The target is human mitochondrial methylmalonyl-CoA epimerase: QVTGSVWNLGRLNHVAIAVPDLEKAAAFYKNILGAQVSEAVPLPEHGVSVVFVNLGNTKMELLHPLGRDSPIAGFLQKNKAGGMHHICIEVDNINAAVMDLKKKKIRSLSEEVKIGAHGKPVIFLHPKDCGGVLVELEQA

The starting antibody Fv, numbered sequentially along each chain, is: VH: EVQLVQSGAEVKKPGASVKVSCKASGYNFTNYIMHWVRQAPGQGLEWIGGIFLMIDRIIYRRKFQGRVTMTADTSTSTVYMELSSLRSEDTAVYYCARLSYRGLAYWGQGTLVTVSS VL: DVQVTQSPSSLSASVGDRVTITCRSSQSLTSISGKTYLSWYLHKPGKAPQLLIYEGSKRASGVPDRFSGSGSGTDFTLTISSLQPEDFATYYCMQMYSLPLTFGQGTKVEIK

Predicted structure:
Amino acid sequence: QVTGSVWNLGRLNHVAIAVPDLEKAAAFYKNILGAQVSEAVPLPEHGVSVVFVNLGNTKMELLHPLGRDSPIAGFLQKNKAGGMHHICIEVDNINAAVMDLKKKKIRSLSEEVKIGAHGKPVIFLHPKDCGGVLVELEQA
Amino acid sequence: EVQLVQSGAEVKKPGASVKVSCKASGYNFTNYIMHWVRQAPGQGLEWIGGIFLMIDRIIYRRKFQGRVTMTADTSTSTVYMELSSLRSEDTAVYYCARLSYRGLAYWGQGTLVTVSS
Amino acid sequence: DVQVTQSPSSLSASVGDRVTITCRSSQSLTSISGKTYLSWYLHKPGKAPQLLIYEGSKRASGVPDRFSGSGSGTDFTLTISSLQPEDFATYYCMQMYSLPLTFGQGTKVEIK
């Protein structure tokens, strides 16, 4: 058992998918795959509209830009059909995790923890340090 | 058929708390945001807050922050709104309403809360 | 917070009249994809509000054809083409672009 600065990785909170057409994507998951699908929710403070797909053990977030300065606009410009944008993994102590990861020289996309779309503290790790995957850590 | 059924009218004294319930039926309860809206006598509609169970998100209007608590019981498909430290200006009809992309299409019947000294 | 302001605050009209109510938002309610996050409600004393118009212009289920909505961006209009006795009520616009949800102050339509 490791001692010292303690934090633990938890479950996969969600997989975020950037989509060029939110209604079409939601309909695919709802009507073709039979998933539980939420109503579209505008989140202007995060520059996206989101539809949640509840899979029971985790969820998917279908994301579409809600403005010209959306953080996912560039992704969709480069990936016009859409695609997997990031994964979000829960942590039990995000502040301890950030401190430990900085000590291990893992870069984050922001200096500080921010409040995410779920109203919880989050931070994004740099894809270069995460095997090319954009990883979001979210306080459980 | 979507239905939102609220608890009955309440009479309270200043400084007390009130807990209003809203029982939802006819749809998947966790897939929509449940909002609370009130109307005081002679005034317009005022949003209080909302709860979105799918992502464990609760947001309160700043005016009510610290006095309002929203909770839910998924086993009974019921949302609760508790307002504490009641004042006479909290006298109002309180509504729950389901938010979808198409707005607030479904409303509870309303719960009159009267705060009198 | 996004503010919405209605005009007029009240009006008097007769059955058969054309009624126009406006709603102006402090910021655009139309997203880059073209979706509009504004809705209109009818409210009578003792009853729950009733959704009339969503997405700025689409009639909700069961709403008569005399009700229409138009506008985009920041300026929106609710029109009742021929006022009926049951239409005397207070009307509200509401933005759902962001939280907090905000309503206009209301427009009371009274019988002349």
């Amino acid at each position: 058992q490791v001692t010292g600065s303690v934090w633990n990785l938890g479950r996969l909170n969600h997989v975020a998918i950037a989509v060029p057409d939110l209604e079409k994507a939601a309909a695919f998951y709802k009507n073709i795959l039979g998933a539980q699908v939420s109503e579209a929710v505008p989140l202007p403070e995060h520059g996206v509209s989101v539809v949640f797909v509840n899979l029971g053990n985790t969820k998917m977030e279908l994301l579409h830009p809600l403005g010209r300065d959306s953080p996912i606009a560039g992704f969709l410009q480069k990936n016009k059909a859409g695609g997997m944008h990031h994964i979000c993994i829960e942590v039990d102590n995000i502040n301890a995790a950030v401190m430990d990861l900085k000590k291990k020289k893992i870069r984050s996309l922001s200096e500080e923890v921010k409040i995410g779309a779920h109203g919880k503290p989050v931070i994004f790790l740099h894809p270069k340090d995460c095997g090319g995957v954009l990883v979001e850590l979210e306080q459980a | 058929e979507v239905q939102l059924v609220q608890s009955g009218a309440e009479v309270k004294k200043p400084g007390a708390s009130v807990k209003v319930s809203c029982k939802a039926s006819g749809y998947n309860f966790t897939n929509y945001i449940m909002h609370w809206v009130r109307q005081a006598p002679g005034q317009g509609l005022e949003w209080i807050g909302g709860i979105f169970l799918m992502i464990d998100r609760i947001i309160y209007r700043r005016k009510f922050q610290g006095r309002v608590t929203m909770t839910a019981d998924t086993s009974t498909s019921t949302v609760y709104m508790e307002l504490s430290s009641l004042r006479s200006e909290d006298t109002a009809v309180y509504y729950c309403a389901r938010l979808s992309y198409r707005g607030l299409a479904y409303w509870g019947q309303g719960t009159l809360v009267t705060v009198s000294s | 917070d996004v503010q919405v302001t209605q005009s007029p605050s009240s009006l008097s009209a007769s059955v058969g009249d054309r009624v126009t109510i406006t709603c102006r938002s402090s910021q655009s309610l139309t997203s880059i994809s073209g979706k509009t996050y504004l809705s209109w409600y009818l409210h009578k004393p003792g009853k729950a509000p009733q959704l009339l118009i969503y997405e700025g212009s689409k009639r909700a289920s069961g709403v008569p054809d005399r009700f229409s909505g138009s506008g985009s961006g920041t300026d929106f209009t609710l029109t009742i083409s021929s006022l009926q006795p049951e239409d005397f009520a207070t009307y509200y616009c509401m933005q759902m672009y962001s939280l907090p949800l905000t309503f206009g102050q209301g427009t009371k339509v009274e019988i002349k």

All structures and binding outcomes here are computer predictions, not measurements.

The first variant combines VH Thr30Ile and Asn31Thr in CDR-H1. The original residues have no assignable contacts, because the starting Fv cannot be placed reliably on the target. The prediction: a far better binder, which becomes the working design. VH Ile30 rests against target Gln36, and VH Thr31 against target Val37. Small branched side chains may suit this stretch, though neither mutation can be credited alone.

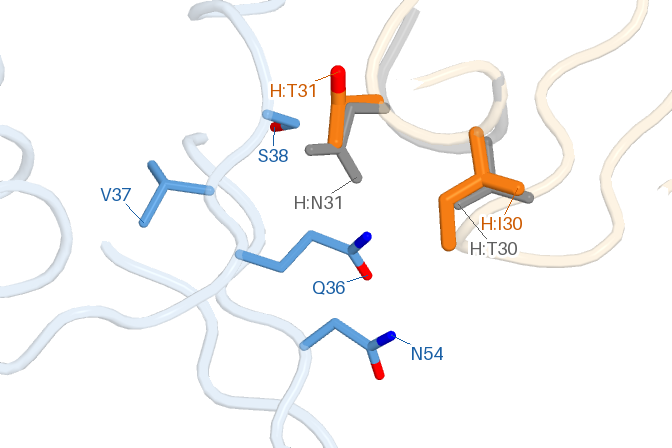
VH Thr30Ile and Asn31Thr, with old side chains in gray, new ones in orange, and target Gln36, Val37, Ser38 and Asn54 in blue. Throughout, dashed lines are the polar contacts of just the one model drawn; some don't hold up in repeat predictions, and the text doesn't count them.

VH Ile30Thr and Thr31Asn reverse that pair at target Gln36 and Val37. They come with VH Leu104Phe, at a CDR-H3 position lacking stable contact, and VL Met96Glu, where CDR-L3 grazes target Pro42. Following these mutations, the target is expected to be bound far worse than by the working design. No dependable complex forms, plausibly because of the reversions, although the other mutations may contribute.

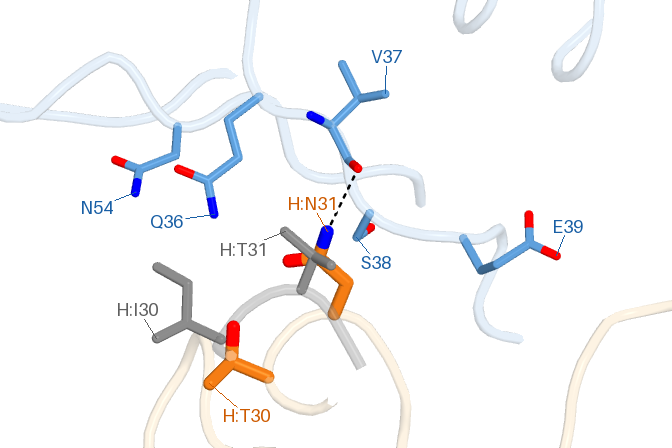
VH Ile30Thr and Thr31Asn beside target Gln36 to Glu39 and Asn54.

VL Ser31Asp and Tyr37Phe alter CDR-L1 residues touching target Leu66 and Pro42, respectively. They accompany VL Met96Asp, near that same proline, and VL Pro100Arg, which lies out of contact. The computed annotation is roughly affinity-neutral, and the variant is set aside. VL Asp31 hydrogen-bonds to the target Gly67 backbone, VL Phe37 reaches target Leu66, and VH Thr31 pairs backbones with target Glu39. However, VL Ile32 loses its hold on target Leu66 and Gly67, so gains and losses may cancel.

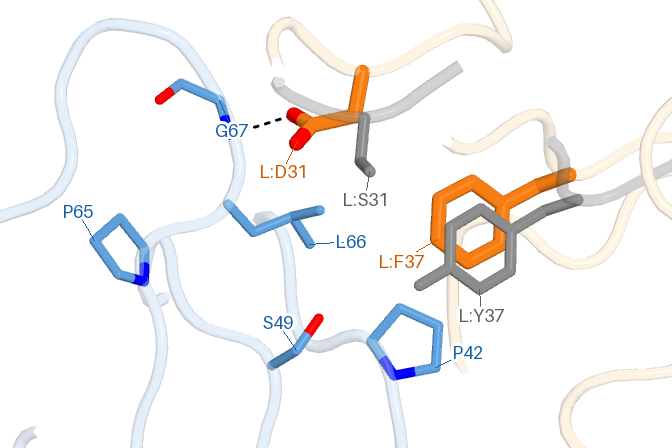
VL Ser31Asp and Tyr37Phe with target Pro42, Leu66 and Gly67.

VH Phe52Asn, Met54Tyr and Arg57Asn recast CDR-H2, while VL Ser31Leu changes a neighbor of target Leu66. The phenylalanine and methionine both meet target Ser38 and Phe52, and the arginine hydrogen-bonds to the target Ala117 backbone. These mutations are predicted to render the Fv far less potent at binding. It has no well-defined placement, perhaps because a nonpolar cluster and a polar anchor are disturbed together.

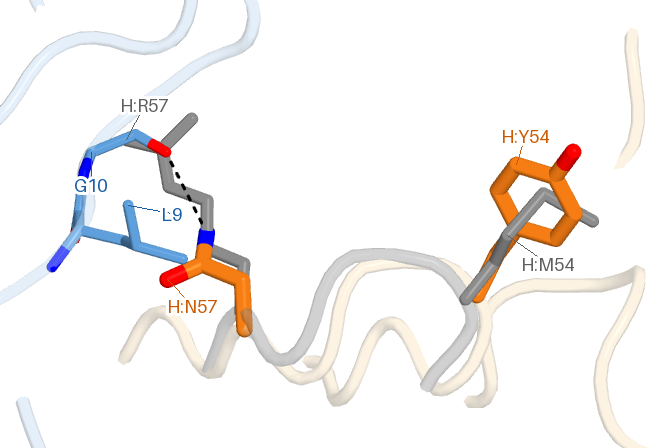
VH Met54Tyr and Arg57Asn near target Leu9 and Gly10, with the old binder overlaid on the new pose.

VH Phe29Ile replaces a CDR-H1 residue with no lasting target contact. The modelled result: essentially no change in binding, so the working design stands. The isoleucine also stays clear of the target. VH Asn28, Ile30 and Thr31 lose contacts with target Gln36 and Val37, suggesting that those particular contacts are dispensable.

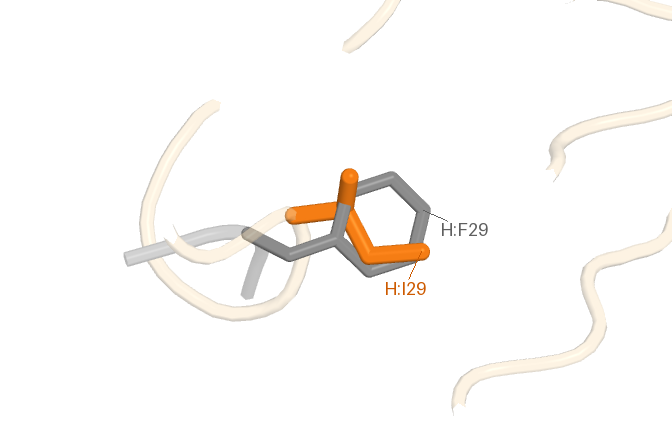
VH Phe29Ile, with no target residue close enough to draw.

VH Phe29Ile returns with VH Tyr101Lys and VL Ser33Asp and Met96Asp. The CDR-H3 tyrosine makes a backbone hydrogen bond to target Glu39, while the serine and methionine skim target His64 and Pro42. Following these mutations, the target is predicted to be bound slightly better, and all four are carried forward. VH Lys101 has no stable partner, and VL Asp33 brushes target Ser49 and His64 to Leu66. VH Thr31 and Ile33 gain backbone hydrogen bonds to target Glu39, and VH Phe52 reaches target Val41. The benefit may come from this small reseating.

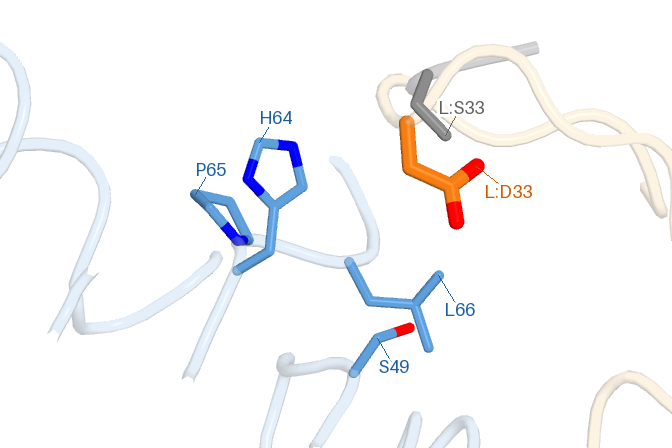
VL Ser33Asp beside target Ser49, His64, Pro65 and Leu66.

VH Phe52Leu and Met54Leu change the cluster around target Phe52. With them come VL Asp96Leu, at the fringe of target Pro42, and VH Arg102Pro, removing a CDR-H3 arginine that touches that proline and hydrogen-bonds to the target Ala40 backbone. The predicted annotation is affinity-reducing. VH Leu54 remains well engaged, but VH Leu52 misses target Val41, VH Pro102 is out of contact, and VH Ile55 and Arg57 withdraw from target His118. The aromatic ring may help seat CDR-H2, though its role is not isolated.

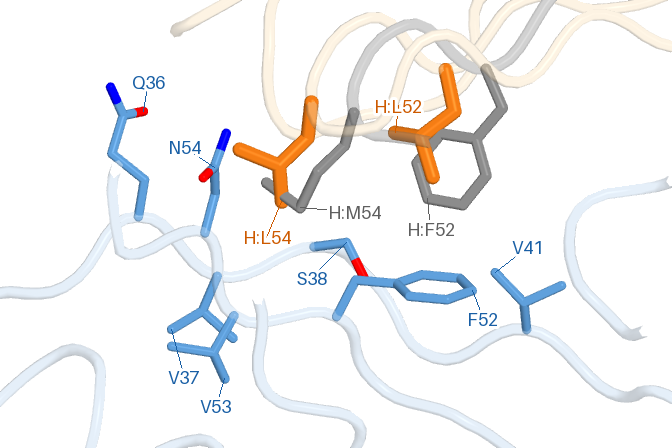
VH Phe52Leu and Met54Leu facing target Ser38, Val41, Phe52 and Asn54.

VH Arg102Pro alone replaces the same partner of target Ala40 and Pro42. It renders the Fv about equally potent in predicted binding and is not retained. The proline makes no steady contact, but VH Ser100 gains a hydrogen bond to target Glu39, which may compensate. The preceding decline therefore probably involves the leucine substitutions.

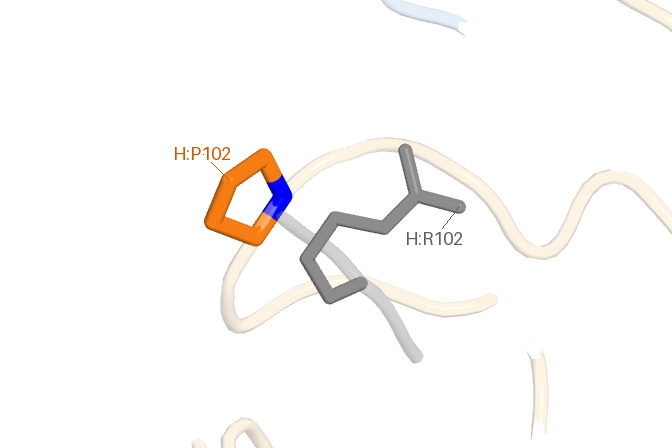
VH Arg102Pro, with the old binder overlaid on the new pose and no target residue within drawing range.

VH Thr31Asn, Met54Leu and Arg102Pro are combined with VL Asp96Met, beside target Pro42. The threonine touches target Gln36 and Val37 and pairs backbones with Glu39, while VH Met54 lies against target Gln36, Ser38, Phe52 and Asn54. The prediction: a far worse binder. No reliable arrangement remains to explain why, although the loss of VH Thr31 echoes the earlier reversion.

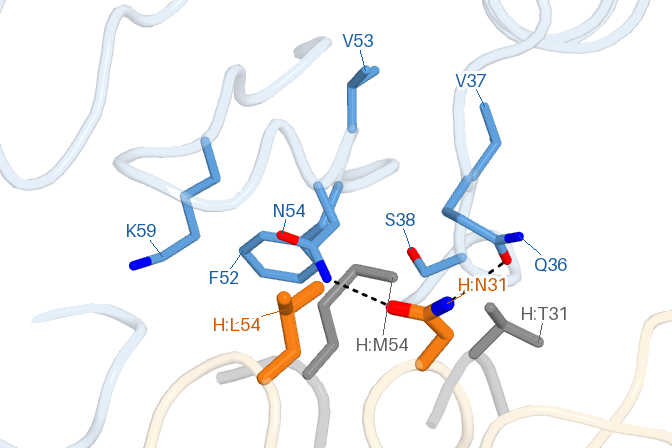
VH Thr31Asn and Met54Leu with target Gln36, Val37, Phe52 and Asn54.

The same VH Thr31Asn, Met54Leu and Arg102Pro next accompany VL Tyr37Phe, at a ring touching target Pro42 and Leu66, while VL Asp96 stays. Following these mutations, the target is expected to be bound slightly worse than by the working design. VH Asn31 hydrogen-bonds to target Gln36 and Asn54 but loses the backbone pairing, and VH Leu54 covers less than methionine does. VL Phe37 keeps the ring's contacts. Asparagine can thus be accommodated, and the milder loss may reflect VL Asp96, VL Phe37 or both.

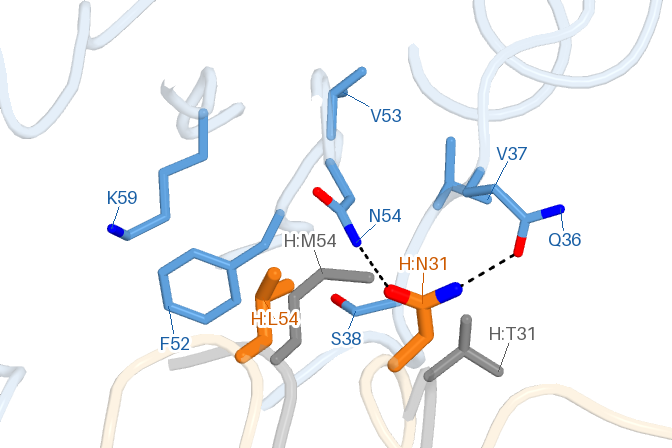
VH Thr31Asn and Met54Leu beside target Gln36, Ser38, Phe52 and Asn54.

VL Pro100Arg alone changes a CDR-L3 residue that has no steady target partner. The computed annotation is affinity-enhancing, and the mutation joins the working design. The arginine does not engage the target either. Instead, VH Lys101 forms a salt bridge with target Glu23, and VH Arg57 and Ser100 settle against target Ala117 and Glu39, while VH Arg102 lets go. The effect is probably indirect and may depend on context, since the earlier combination containing this mutation brings no net gain.

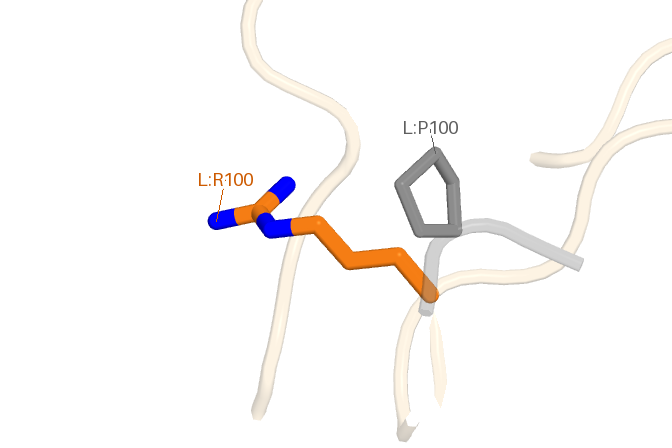
VL Pro100Arg, with no target residue near enough to show.

VH Tyr32Thr, Met54Asp and Ile55Tyr come with VL Asp33Asn. The tyrosine leans on target Glu39, the methionine and isoleucine both meet target Phe52, and the VL aspartate hydrogen-bonds to target His64. The mutations are predicted to render the Fv far less potent at binding. The complex becomes ill-defined, and the cost of burying a charge beside an aromatic ring is one possible cause.

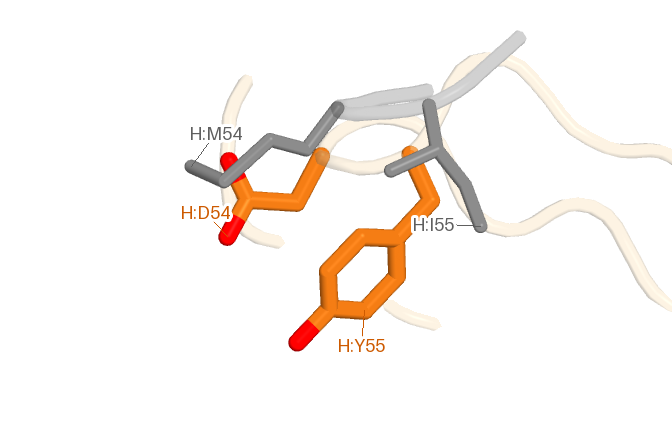
VH Met54Asp and Ile55Tyr, with the old binder overlaid on the new pose and no target residue close enough to draw.

VH Met54Gln and Ile55Thr change only the pair against target Phe52, where the isoleucine also touches target Lys59 and His118. The modelled result: a far worse binder. Again the Fv finds no convincing placement. Because both replacements are polar but uncharged, this patch appears to need nonpolar surface from at least one of the two positions.

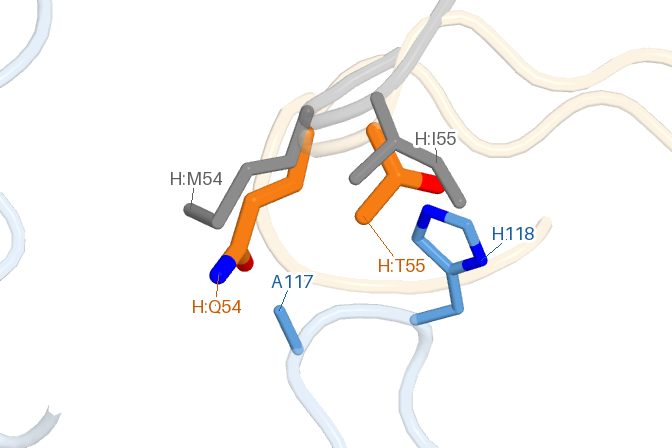
VH Met54Gln and Ile55Thr near target Ala117 and His118, with the old binder overlaid on the new pose.

VH Met54Phe replaces the flexible side chain lying across target Gln36, Ser38, Phe52 and Asn54. Following this mutation, the target is expected to be bound about as well as by the working design, which is kept. The ring additionally reaches target Val37, Val53 and Lys59, but VH Arg57 and Ser100 lose packing elsewhere. The site seems to accept greater nonpolar bulk without rewarding it.

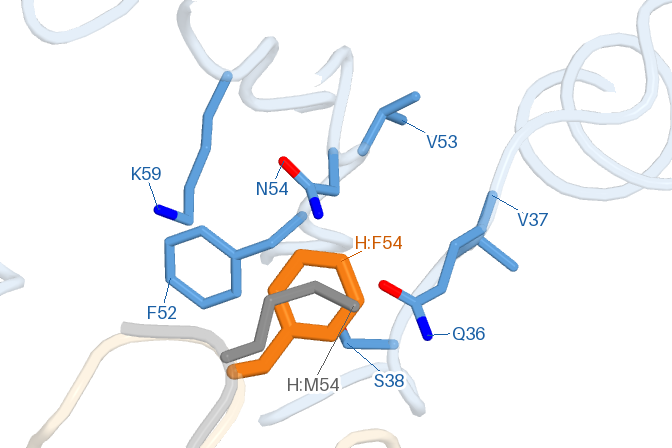
VH Met54Phe against target Gln36 to Ser38, Phe52 to Asn54, and Lys59.

The best design carries VH Phe29Ile, Thr30Ile, Asn31Thr and Tyr101Lys with VL Ser33Asp, Met96Asp and Pro100Arg. It has a confidently modelled interface and is predicted to bind far better than the starting Fv: VH: EVQLVQSGAEVKKPGASVKVSCKASGYNIITYIMHWVRQAPGQGLEWIGGIFLMIDRIIYRRKFQGRVTMTADTSTSTVYMELSSLRSEDTAVYYCARLSKRGLAYWGQGTLVTVSS VL: DVQVTQSPSSLSASVGDRVTITCRSSQSLTSIDGKTYLSWYLHKPGKAPQLLIYEGSKRASGVPDRFSGSGSGTDFTLTISSLQPEDFATYYCMQDYSLRLTFGQGTKVEIK

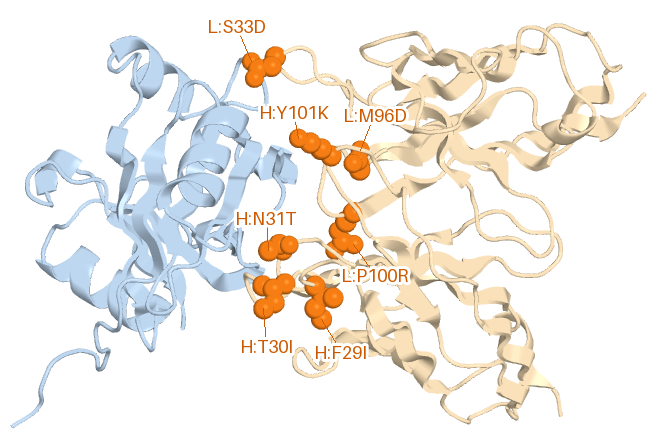
The final complex, with the target in pale blue, the binder in pale orange, and side chains that differ from the start as orange spheres.

The predictions favor a nonpolar CDR-H2 cluster around target Phe52: phenylalanine at VH 52, methionine or phenylalanine at VH 54, and isoleucine at VH 55, with VH Arg57 reaching the target Ala117 backbone. They also favor the branched pair VH Ile30 and Thr31, backbone hydrogen bonding to target Glu39, and a positive VH Lys101 opposite target Glu23. In the preferred light chain, VL Ile32, Tyr37 and Tyr97 cover target Leu66 and nearby prolines with aliphatic and aromatic surface, VL Asp33 hydrogen-bonds to target His64, and VL Arg100 appears to help without direct contact.

The predictions disfavor making VH 54 and 55 polar together, as well as the combinations that remove the VH Phe52 ring or restore asparagine at VH 31. Extra contacts at one position offer little predicted benefit when another part of the interface loosens.